# Mutating a nanobody against an HTH cro/C1-type domain

Our target was an HTH cro/C1-type domain-containing protein from Alphaproteobacteria.

Target sequence: MKPQFVTTPSGEEMVLLSRADYDTLIDIAAEAEEDAADVAMFDARMADPEGREPLPQPVSEAILKQRVSLLKAIRLWRELGQQEVAAAAEISQGFLSDLENRKRKLTPDIARKLARVLDVPDRWLV

Starting nanobody, numbered sequentially along the chain: QVQLVETGGGLVQPGGSLRLSCTASGFDFSKYMMTWYRQAPGKQRELVAVISMSGSSINYTDSVRGRFTISRDNTKNMVYLQMNSLKPEDTAVYYCNVGKGGSWGQGTQVTVSS

Folding the sequences together gives this model.
Amino acid sequence: MKPQFVTTPSGEEMVLLSRADYDTLIDIAAEAEEDAADVAMFDARMADPEGREPLPQPVSEAILKQRVSLLKAIRLWRELGQQEVAAAAEISQGFLSDLENRKRKLTPDIARKLARVLDVPDRWLV
Amino acid sequence: QVQLVETGGGLVQPGGSLRLSCTASGFDFSKYMMTWYRQAPGKQRELVAVISMSGSSINYTDSVRGRFTISRDNTKNMVYLQMNSLKPEDTAVYYCNVGKGGSWGQGTQVTVSS
Repeated sequence: MKPQFVTTPSGEEMVLLSRADYDTLIDIAAEAEEDAADVAMFDARMADPEGREPLPQPVSEAILKQRVSLLKAIRLWRELGQQEVAAAAEISQGFLSDLENRKRKLTPDIARKLARVLDVPDRWLV
Repeated sequence: QVQLVETGGGLVQPGGSLRLSCTASGFDFSKYMMTWYRQAPGKQRELVAVISMSGSSINYTDSVRGRFTISRDNTKNMVYLQMNSLKPEDTAVYYCNVGKGGSWGQGTQVTVSS
């Protein structure tokens, strides 16, 4: 498998994969027990018939290769500090840290707040 | 490189008002939340106010809630802090910052003194 890399005008690096190669990577990632929920959200996005944009490559790579939560991957991709995001979402920095490290469950209400703060669609986190 | 220039500080009596402005350059302003911090002599910088990229999410530290208003203009790359009902404990150097961290500007001095 040889991926193709594409750089957007903003300097963001993205990767193009065949559907078969994508399915292979998702199967491998889905075997990761601790990341199963994040992988399922990633799969649902990629299978969405509404033609939603794919996750940015840094988000996908952080989930698949570095095993970070989807929430943390999005915050890092947005290049936002944990303190500032927590303040904007009206939660403590420690509470956000627990959510990002999967020590606390991300409820729908908190997920919607965080999606608005991070400027991503609610469905990425709900 | 990120450049942040704070203006609008000054000397004001208790109960007075000031409007701080921050001009941002060197990054895609509309993609980042903006934050006002302040630092009184001998104290650590503290978060004062934060505003999300679109302006839809805003929060304040408790000591300024109801008195300060943060806003932004993404067409001008500006963030503002309207400070009303100023108190002596608001005396500090005020800084704006972008949520990704990095360099700080010189700040603007606010002095509230009778």

Every structure and outcome you will meet here was a model's prediction, and none was tested experimentally.

## Tyr32His and Ser52Val

The predicted verdict on Tyr32His with Ser52Val was a setback. In our baseline, the starting nanobody, Tyr32 in CDR1 hydrogen-bonded to and rested against the target's Glu79, while Ser52 in CDR2 grazed the target's Val117. This candidate could not be placed reliably, so we had no new contacts to explain the loss, and we kept the baseline.

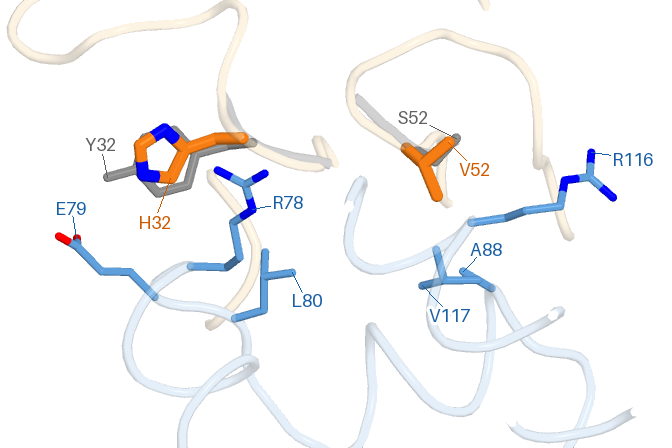
Tyr32His and Ser52Val near target Glu79 and Val117, with old side chains gray, new ones orange and target residues blue. In every panel, a dashed line is a polar contact in that particular model; the text counts only contacts that most of the models share.

## Gly99Tyr and Gly101Ser

The Gly99Tyr, Gly101Ser variant was predicted to bind worse. In CDR3, Gly99 had formed a backbone-to-backbone hydrogen bond with target Gly81, and Gly101 had no lasting contact. Replacing glycines restricts a loop's shape, but with the binding position uncertain, that explanation remained a guess.

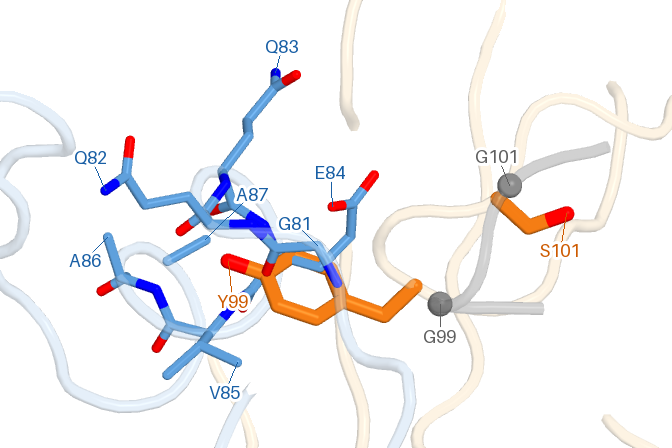
Gly99Tyr and Gly101Ser laid onto the earlier pose, beside target Gly81 through Ala87.

## Ser52Val and Ser54Asn

Ser52Val with Ser54Asn seemed to enhance predicted affinity. Where serine had only brushed target Val117, valine now nestled against it, a natural hydrophobic pairing. Position 54, also in CDR2, stayed off the target. Framework Leu47 gained contact with target Gln83, while Tyr32 lost its hydrogen bond to Glu79. We could not separate the two mutations, and both entered the baseline.

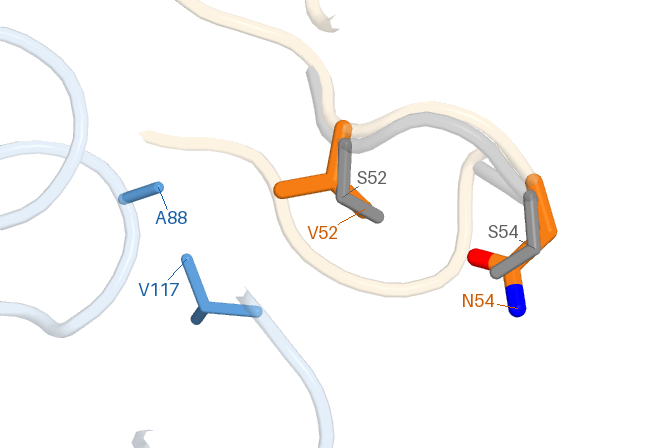
Ser52Val and Ser54Asn, with target Ala88 and Val117.

## Met33Leu and Ser57Ala

Next came Met33Leu with Ser57Ala, which appeared to impair modeled binding. Met33 in CDR1 had lain against target Leu80, Glu84 and Val85, and Ser57 in CDR2 had skimmed Ala88 and Val117. Branched leucine may have fitted less well than flexible methionine, but no dependable pose emerged to tell us.

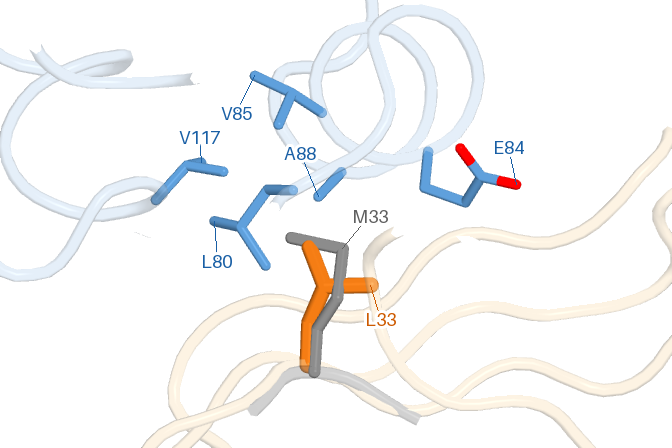
Met33Leu, with target Leu80, Glu84, Val85, Ala88 and Val117.

## Ser57Ile

With Ser57Ile in place, the nanobody was expected to bind better. Isoleucine turned serine's glancing contacts into real packing against target Ala88, Lys113, Arg116 and Val117. Remember that lysine and arginine have long hydrocarbon stems, so this surface probably welcomed a greasy side chain. The gain came even though the binder's Lys100 lost its backbone hydrogen bond to target Glu79. We carried Ile57 forward.

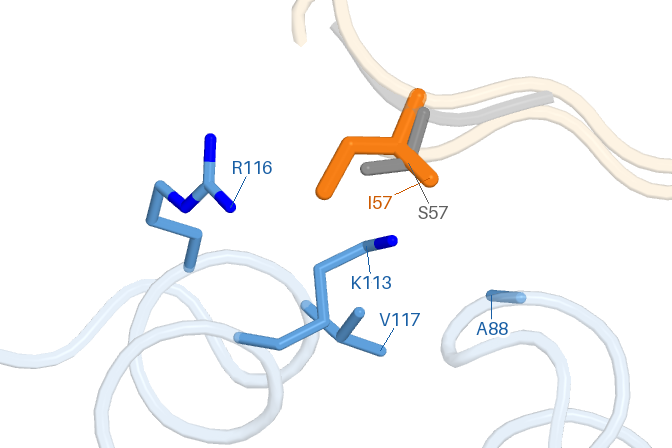
Ser57Ile, with target Ala88, Lys113, Arg116 and Val117.

## Val50Phe and Ile57Pro

For Val50Phe with Ile57Pro, the prediction was a large setback, with no trustworthy pose. Val50 in CDR2 had sat against the target's helical Ala87 and Ala88, where a phenyl ring may have lacked room. Proline, meanwhile, removed the isoleucine we had just gained and constrained the backbone. Either could have been responsible.

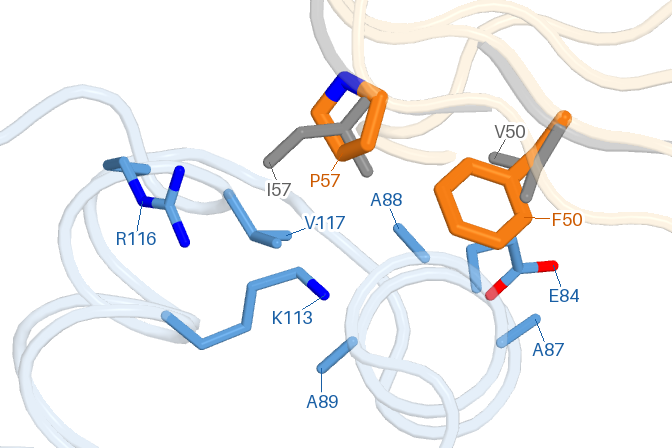
Ile57Pro and Val50Phe laid onto the earlier pose, near target Ala87, Ala88, Arg116 and Val117.

## Gly101Ile

The Gly101Ile variant bound worse in the model. Neither glycine nor isoleucine at this CDR3 position held any contact with the target, so the contacts did not explain the result. We kept the glycine.

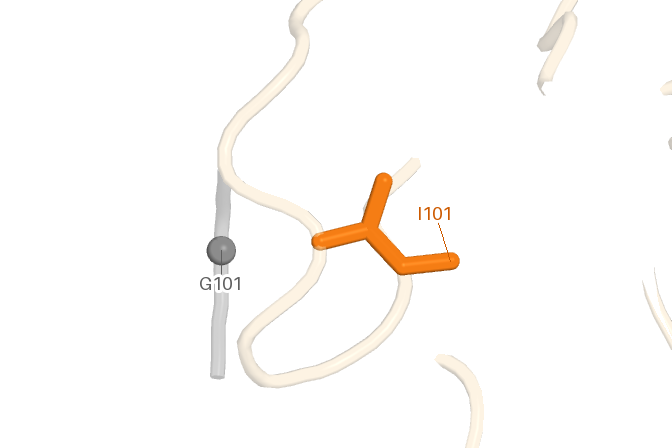
Gly101Ile, with the old binder laid onto the new pose and no target residue close enough to draw.

## Val52Ile and Met53Val

Val52Ile with Met53Val seemed to diminish predicted affinity sharply. In CDR2, Val52 had leaned on target Val117, and Met53 had reached Leu118 and Asp119. Both replacements were still hydrophobic, so shape or reach may have mattered, although the candidate's placement was too uncertain to show how.

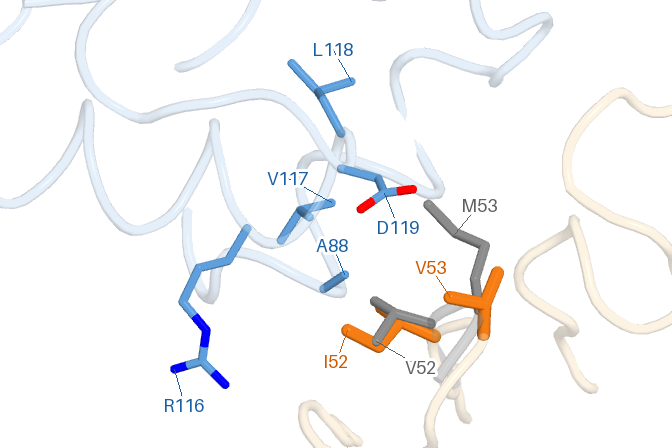
Val52Ile and Met53Val, with target Val117, Leu118 and Asp119.

## Gly99Tyr and Lys100Ile

Here we modeled Gly99Tyr with Lys100Ile, and binding appeared to improve. By now Gly99 only skimmed the target, whereas tyrosine lay across the loop formed by target Glu79, Leu80 and Gly81. A glycine in a target leaves backbone exposed, which can suit a flat ring. Ile100 touched Glu79 as lysine had, and framework Tyr37 gained packing and a hydrogen bond with target Gln83.

Notice that Gly99Tyr had lost earlier, with a different partner mutation and baseline. This time the pair became our baseline.

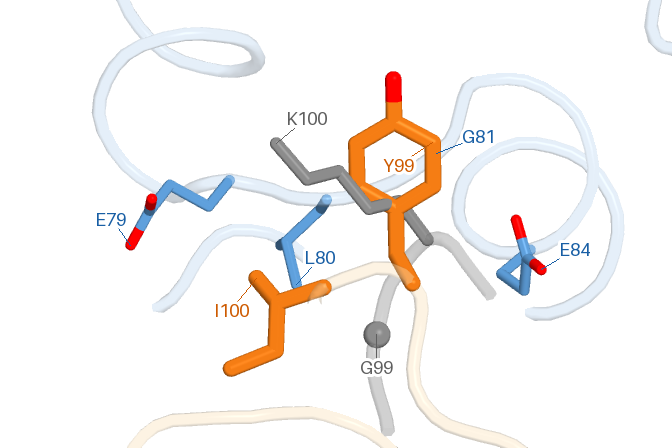
Gly99Tyr and Lys100Ile, with target Glu79, Leu80, Gly81 and Glu84.

## Tyr32Arg and Tyr99Gly

With Tyr32Arg and Tyr99Gly in place, expected binding was far worse. Tyr32, whose hydrogen bond to target Glu79 had reappeared in the baseline, gave way to an arginine that formed a salt bridge there. Gly99 hydrogen-bonded through its backbone to target Glu84, and Ile100 picked up Leu80 and Gly81. Attractive as these contacts looked, they apparently could not make up for the two lost rings.

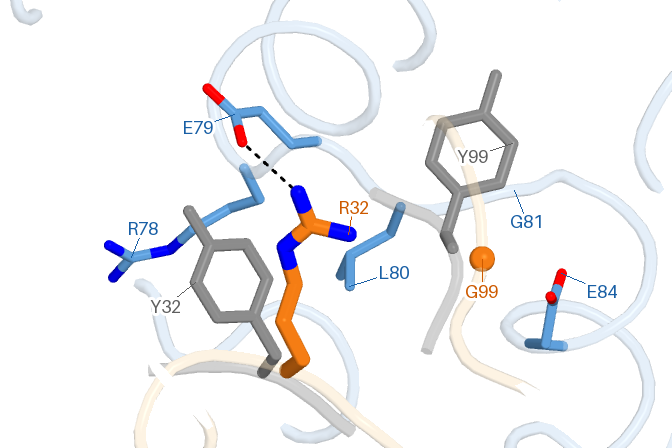
Tyr99Gly and Tyr32Arg, with target Glu79, Leu80, Gly81 and Glu84.

## Tyr32Trp and Ile100Val

Tyr32Trp with Ile100Val amounted to a large predicted setback. Both original residues had rested on target Glu79, and Tyr32 had also hydrogen-bonded to it. One side chain grew and the other shrank, but the model found no convincing arrangement, leaving the cause open.

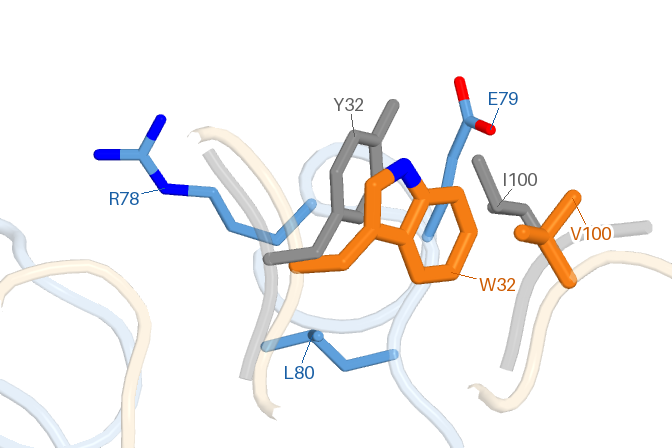
Tyr32Trp and Ile100Val, with target Arg78, Glu79 and Leu80.

## Asn59Phe and Asn97Asp

The Asn59Phe, Asn97Asp variant was predicted to bind much worse. Asn59 in CDR2 had hydrogen-bonded to the backbone of target Ala87, something a phenylalanine side chain cannot do. Asn97 in CDR3 had no stable contact, though aspartate added negative charge against a site containing Glu79 and Glu84. Lacking a reliable pose, we could not choose between these explanations.

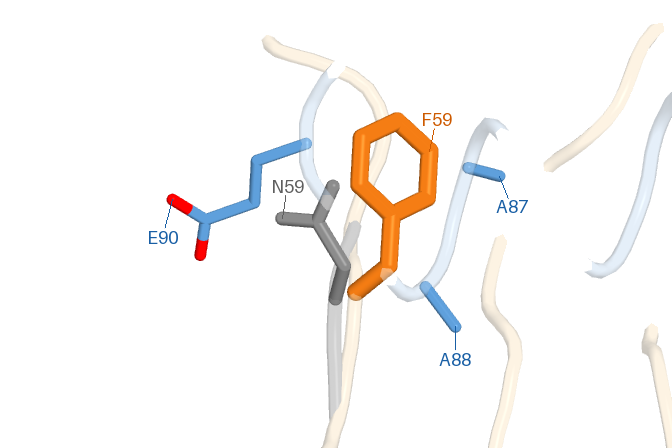
Asn59Phe laid onto the earlier pose, with target Ala87, Ala88 and Glu90.

## Tyr32His and Ile58Thr

Tyr32His with Ile58Thr seemed to raise predicted affinity. Histidine gave up tyrosine's hydrogen bond and packing with target Glu79, only grazing Arg78, Glu79 and Leu80. Position 58 in CDR2 stayed off the target throughout.

The gains lay elsewhere: Met33 reached target Val117, Val50 reached Glu84, and Met53 gained Leu80 while losing Asp119. Perhaps the nanobody had settled slightly differently. Since Tyr32His had also appeared in a losing pair, we could not credit it alone. Both mutations joined the baseline.

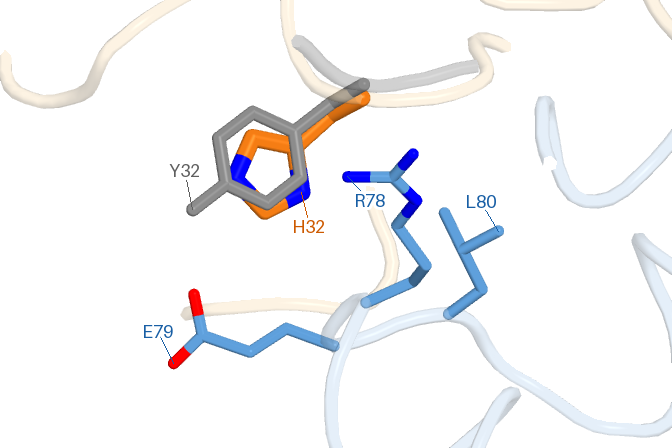
Tyr32His, with target Arg78, Glu79 and Leu80.

## Val98Thr and Gly101Ser

We then modeled Val98Thr with Gly101Ser, which appeared to leave binding about the same. Neither CDR3 position had held a contact before. Afterward, Thr98 just brushed target Glu84 and Ser101 remained clear of the target. The baseline stayed unchanged.

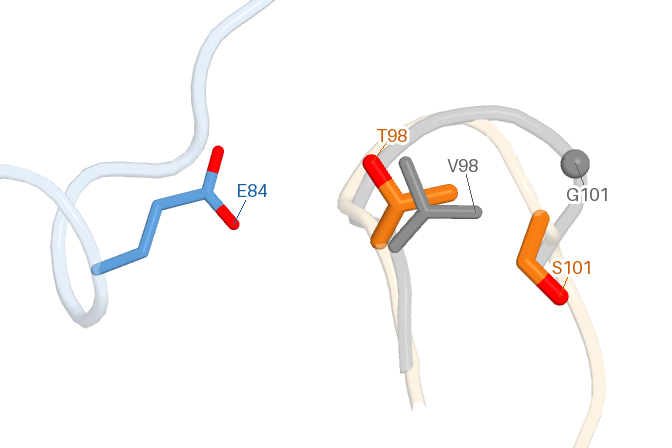
Val98Thr and Gly101Ser, with target Glu84.

## Tyr99Gly and Ile100Gly

With Tyr99Gly and Ile100Gly in place, the nanobody was expected to bind far more weakly. We had removed the ring covering target Glu79, Leu80 and Gly81, along with Ile100's now faint touch on Glu79. Lost packing and a floppier CDR3 were both plausible causes, but no credible pose was available to check.

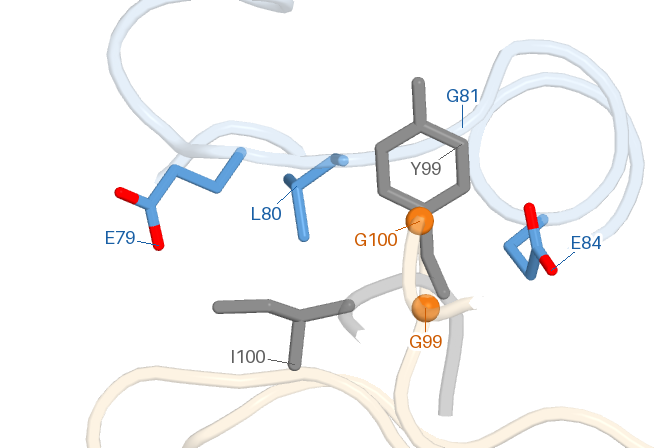
Tyr99Gly and Ile100Gly, with target Glu79, Leu80, Gly81 and Glu84.

## Ile57Pro and Tyr99Lys

The prediction for Ile57Pro with Tyr99Lys was a major setback. Proline merely skimmed target Ala88, Arg116 and Val117, where isoleucine had packed, and lysine retained only Gly81 of the tyrosine's partners. Tyr37 traded target Gln83 for a hydrogen bond to Glu84, and Met33 lost Val117. Met53 and Asn59 gained packing on Asp119 and Ala87, respectively, but that apparently did not compensate for thinning two patches at once.

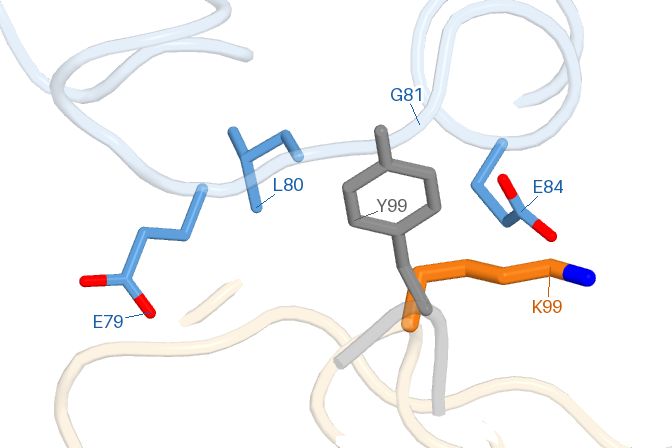
Tyr99Lys, with target Glu79, Leu80, Gly81 and Glu84.

## Val98Thr

The Val98Thr variant, on its own, was predicted to bind worse. As before, threonine brushed target Glu84 where valine had made no lasting contact, which hardly explained a loss. Comparing this with the neutral pair suggested that Gly101Ser had offset the cost, though we could not see how.

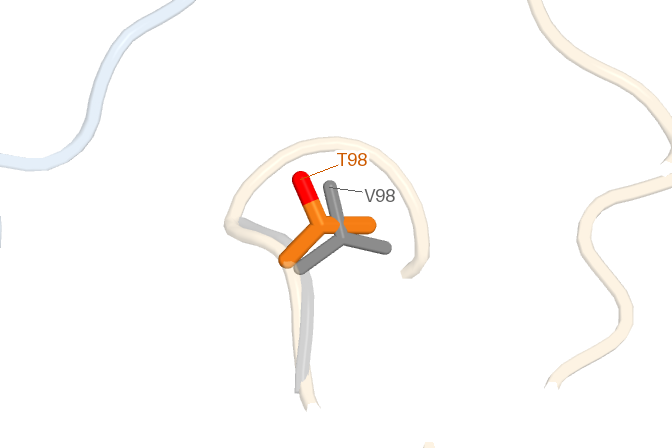
Val98Thr, with no target residue close enough to draw.

## Tyr99Asn and Ile100Thr

Tyr99Asn with Ile100Thr seemed to cut predicted affinity greatly. Asparagine hydrogen-bonded to the backbone of target Glu79 and touched Glu84, but no longer covered Leu80 and Gly81. Thr100 grazed Glu79 much as isoleucine had. Tyr37 also lost its hold on target Gln83, and Val50 lost Glu84. Again, a new polar contact seemed a poor exchange for the ring's broad coverage.

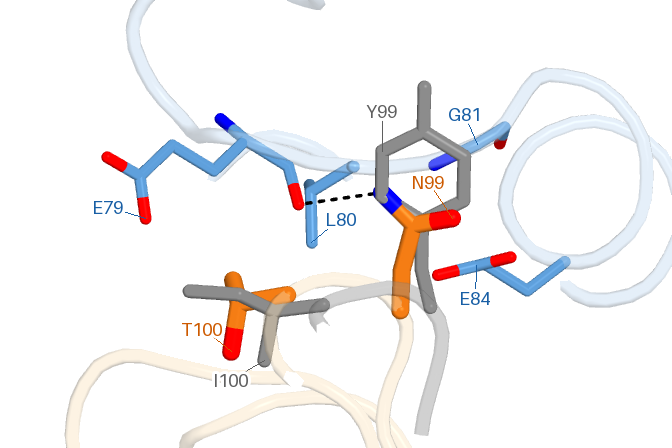
Tyr99Asn and Ile100Thr, with target Glu79, Leu80, Gly81 and Glu84.

## Thr35Asn and Ile57Phe

When we modeled Thr35Asn with Ile57Phe, binding appeared severely impaired. In CDR1, Asn35 pressed on target Glu84, which threonine had only brushed. Phe57 lay against target Lys113 and Arg116, giving up Ala88 and Val117. Tyr37 swapped Gln83 for Glu84, Met33 lost Val117, and Met53 and Asn59 gained packing on Asp119 and Ala87. These shifts matched those seen with Ile57Pro and Tyr99Lys, hinting that Ile57 helped set how the nanobody sat.

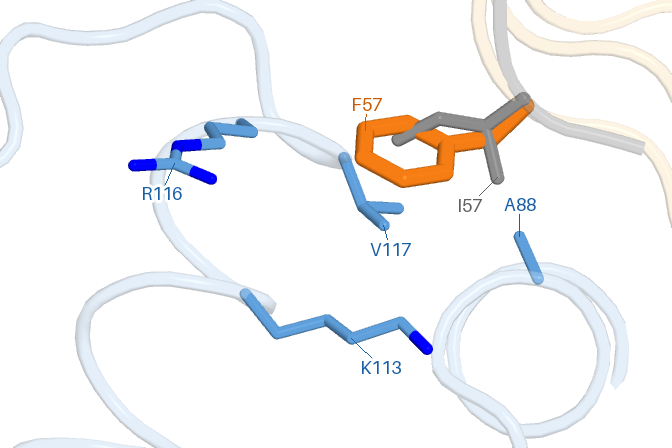
Ile57Phe, with target Ala88, Lys113, Arg116 and Val117.

## What this target wants

Our best design carried Tyr32His, Ser52Val, Ser54Asn, Ser57Ile, Ile58Thr, Gly99Tyr and Lys100Ile. It was predicted to bind far better than the starting nanobody, with a confidently modeled interface.

Final sequence: QVQLVETGGGLVQPGGSLRLSCTASGFDFSKHMMTWYRQAPGKQRELVAVIVMNGSITNYTDSVRGRFTISRDNTKNMVYLQMNSLKPEDTAVYYCNVYIGGSWGQGTQVTVSS

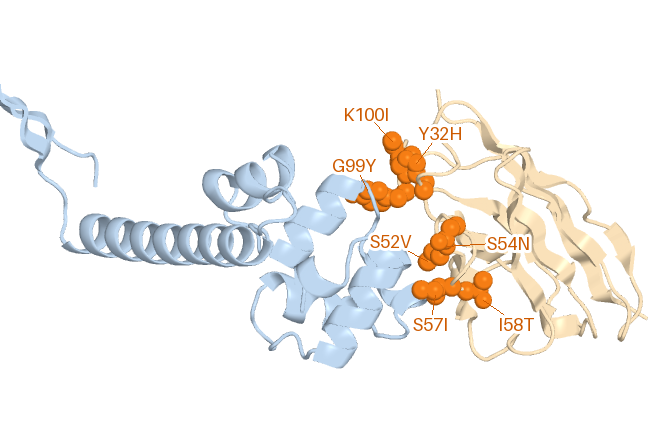
The final complex, with the target pale blue, the binder pale orange and side chains that differ from the start as orange spheres.

So what should you take away? The predictions favored medium-sized hydrophobic side chains on the target's helices: binder Val52 on Val117, and Ile57 across Ala88, Arg116 and Val117. Ser57Ile was the one gain we could assign to a single mutation. Around these residues, Met33 spanned target Leu80, Glu84, Val85 and Val117, Met53 met Leu80, Val50 covered Glu84, Ala87 and Ala88, and Leu47 rested on Ala87.

On the target's loop from Glu79 to Gly81, the predictions favored tyrosine at binder position 99, introduced together with Ile100. Every candidate that removed this ring fared far worse, though each carried a second mutation. The favored design also kept hydrogen bonds from Tyr37 to target Gln83 and from Asn59 to the backbone of Ala87.

The predictions argued against Gly101Ile and Val98Thr individually. With the caution owed to paired mutations, they also disfavored aromatic rings at binder positions 50, 57 and 59, proline at 57, arginine or tryptophan at 32, and replacing either interface methionine. Above all, they favored well-fitted packing, and a new salt bridge or hydrogen bond did not rescue candidates that gave up Tyr99 or Ile57.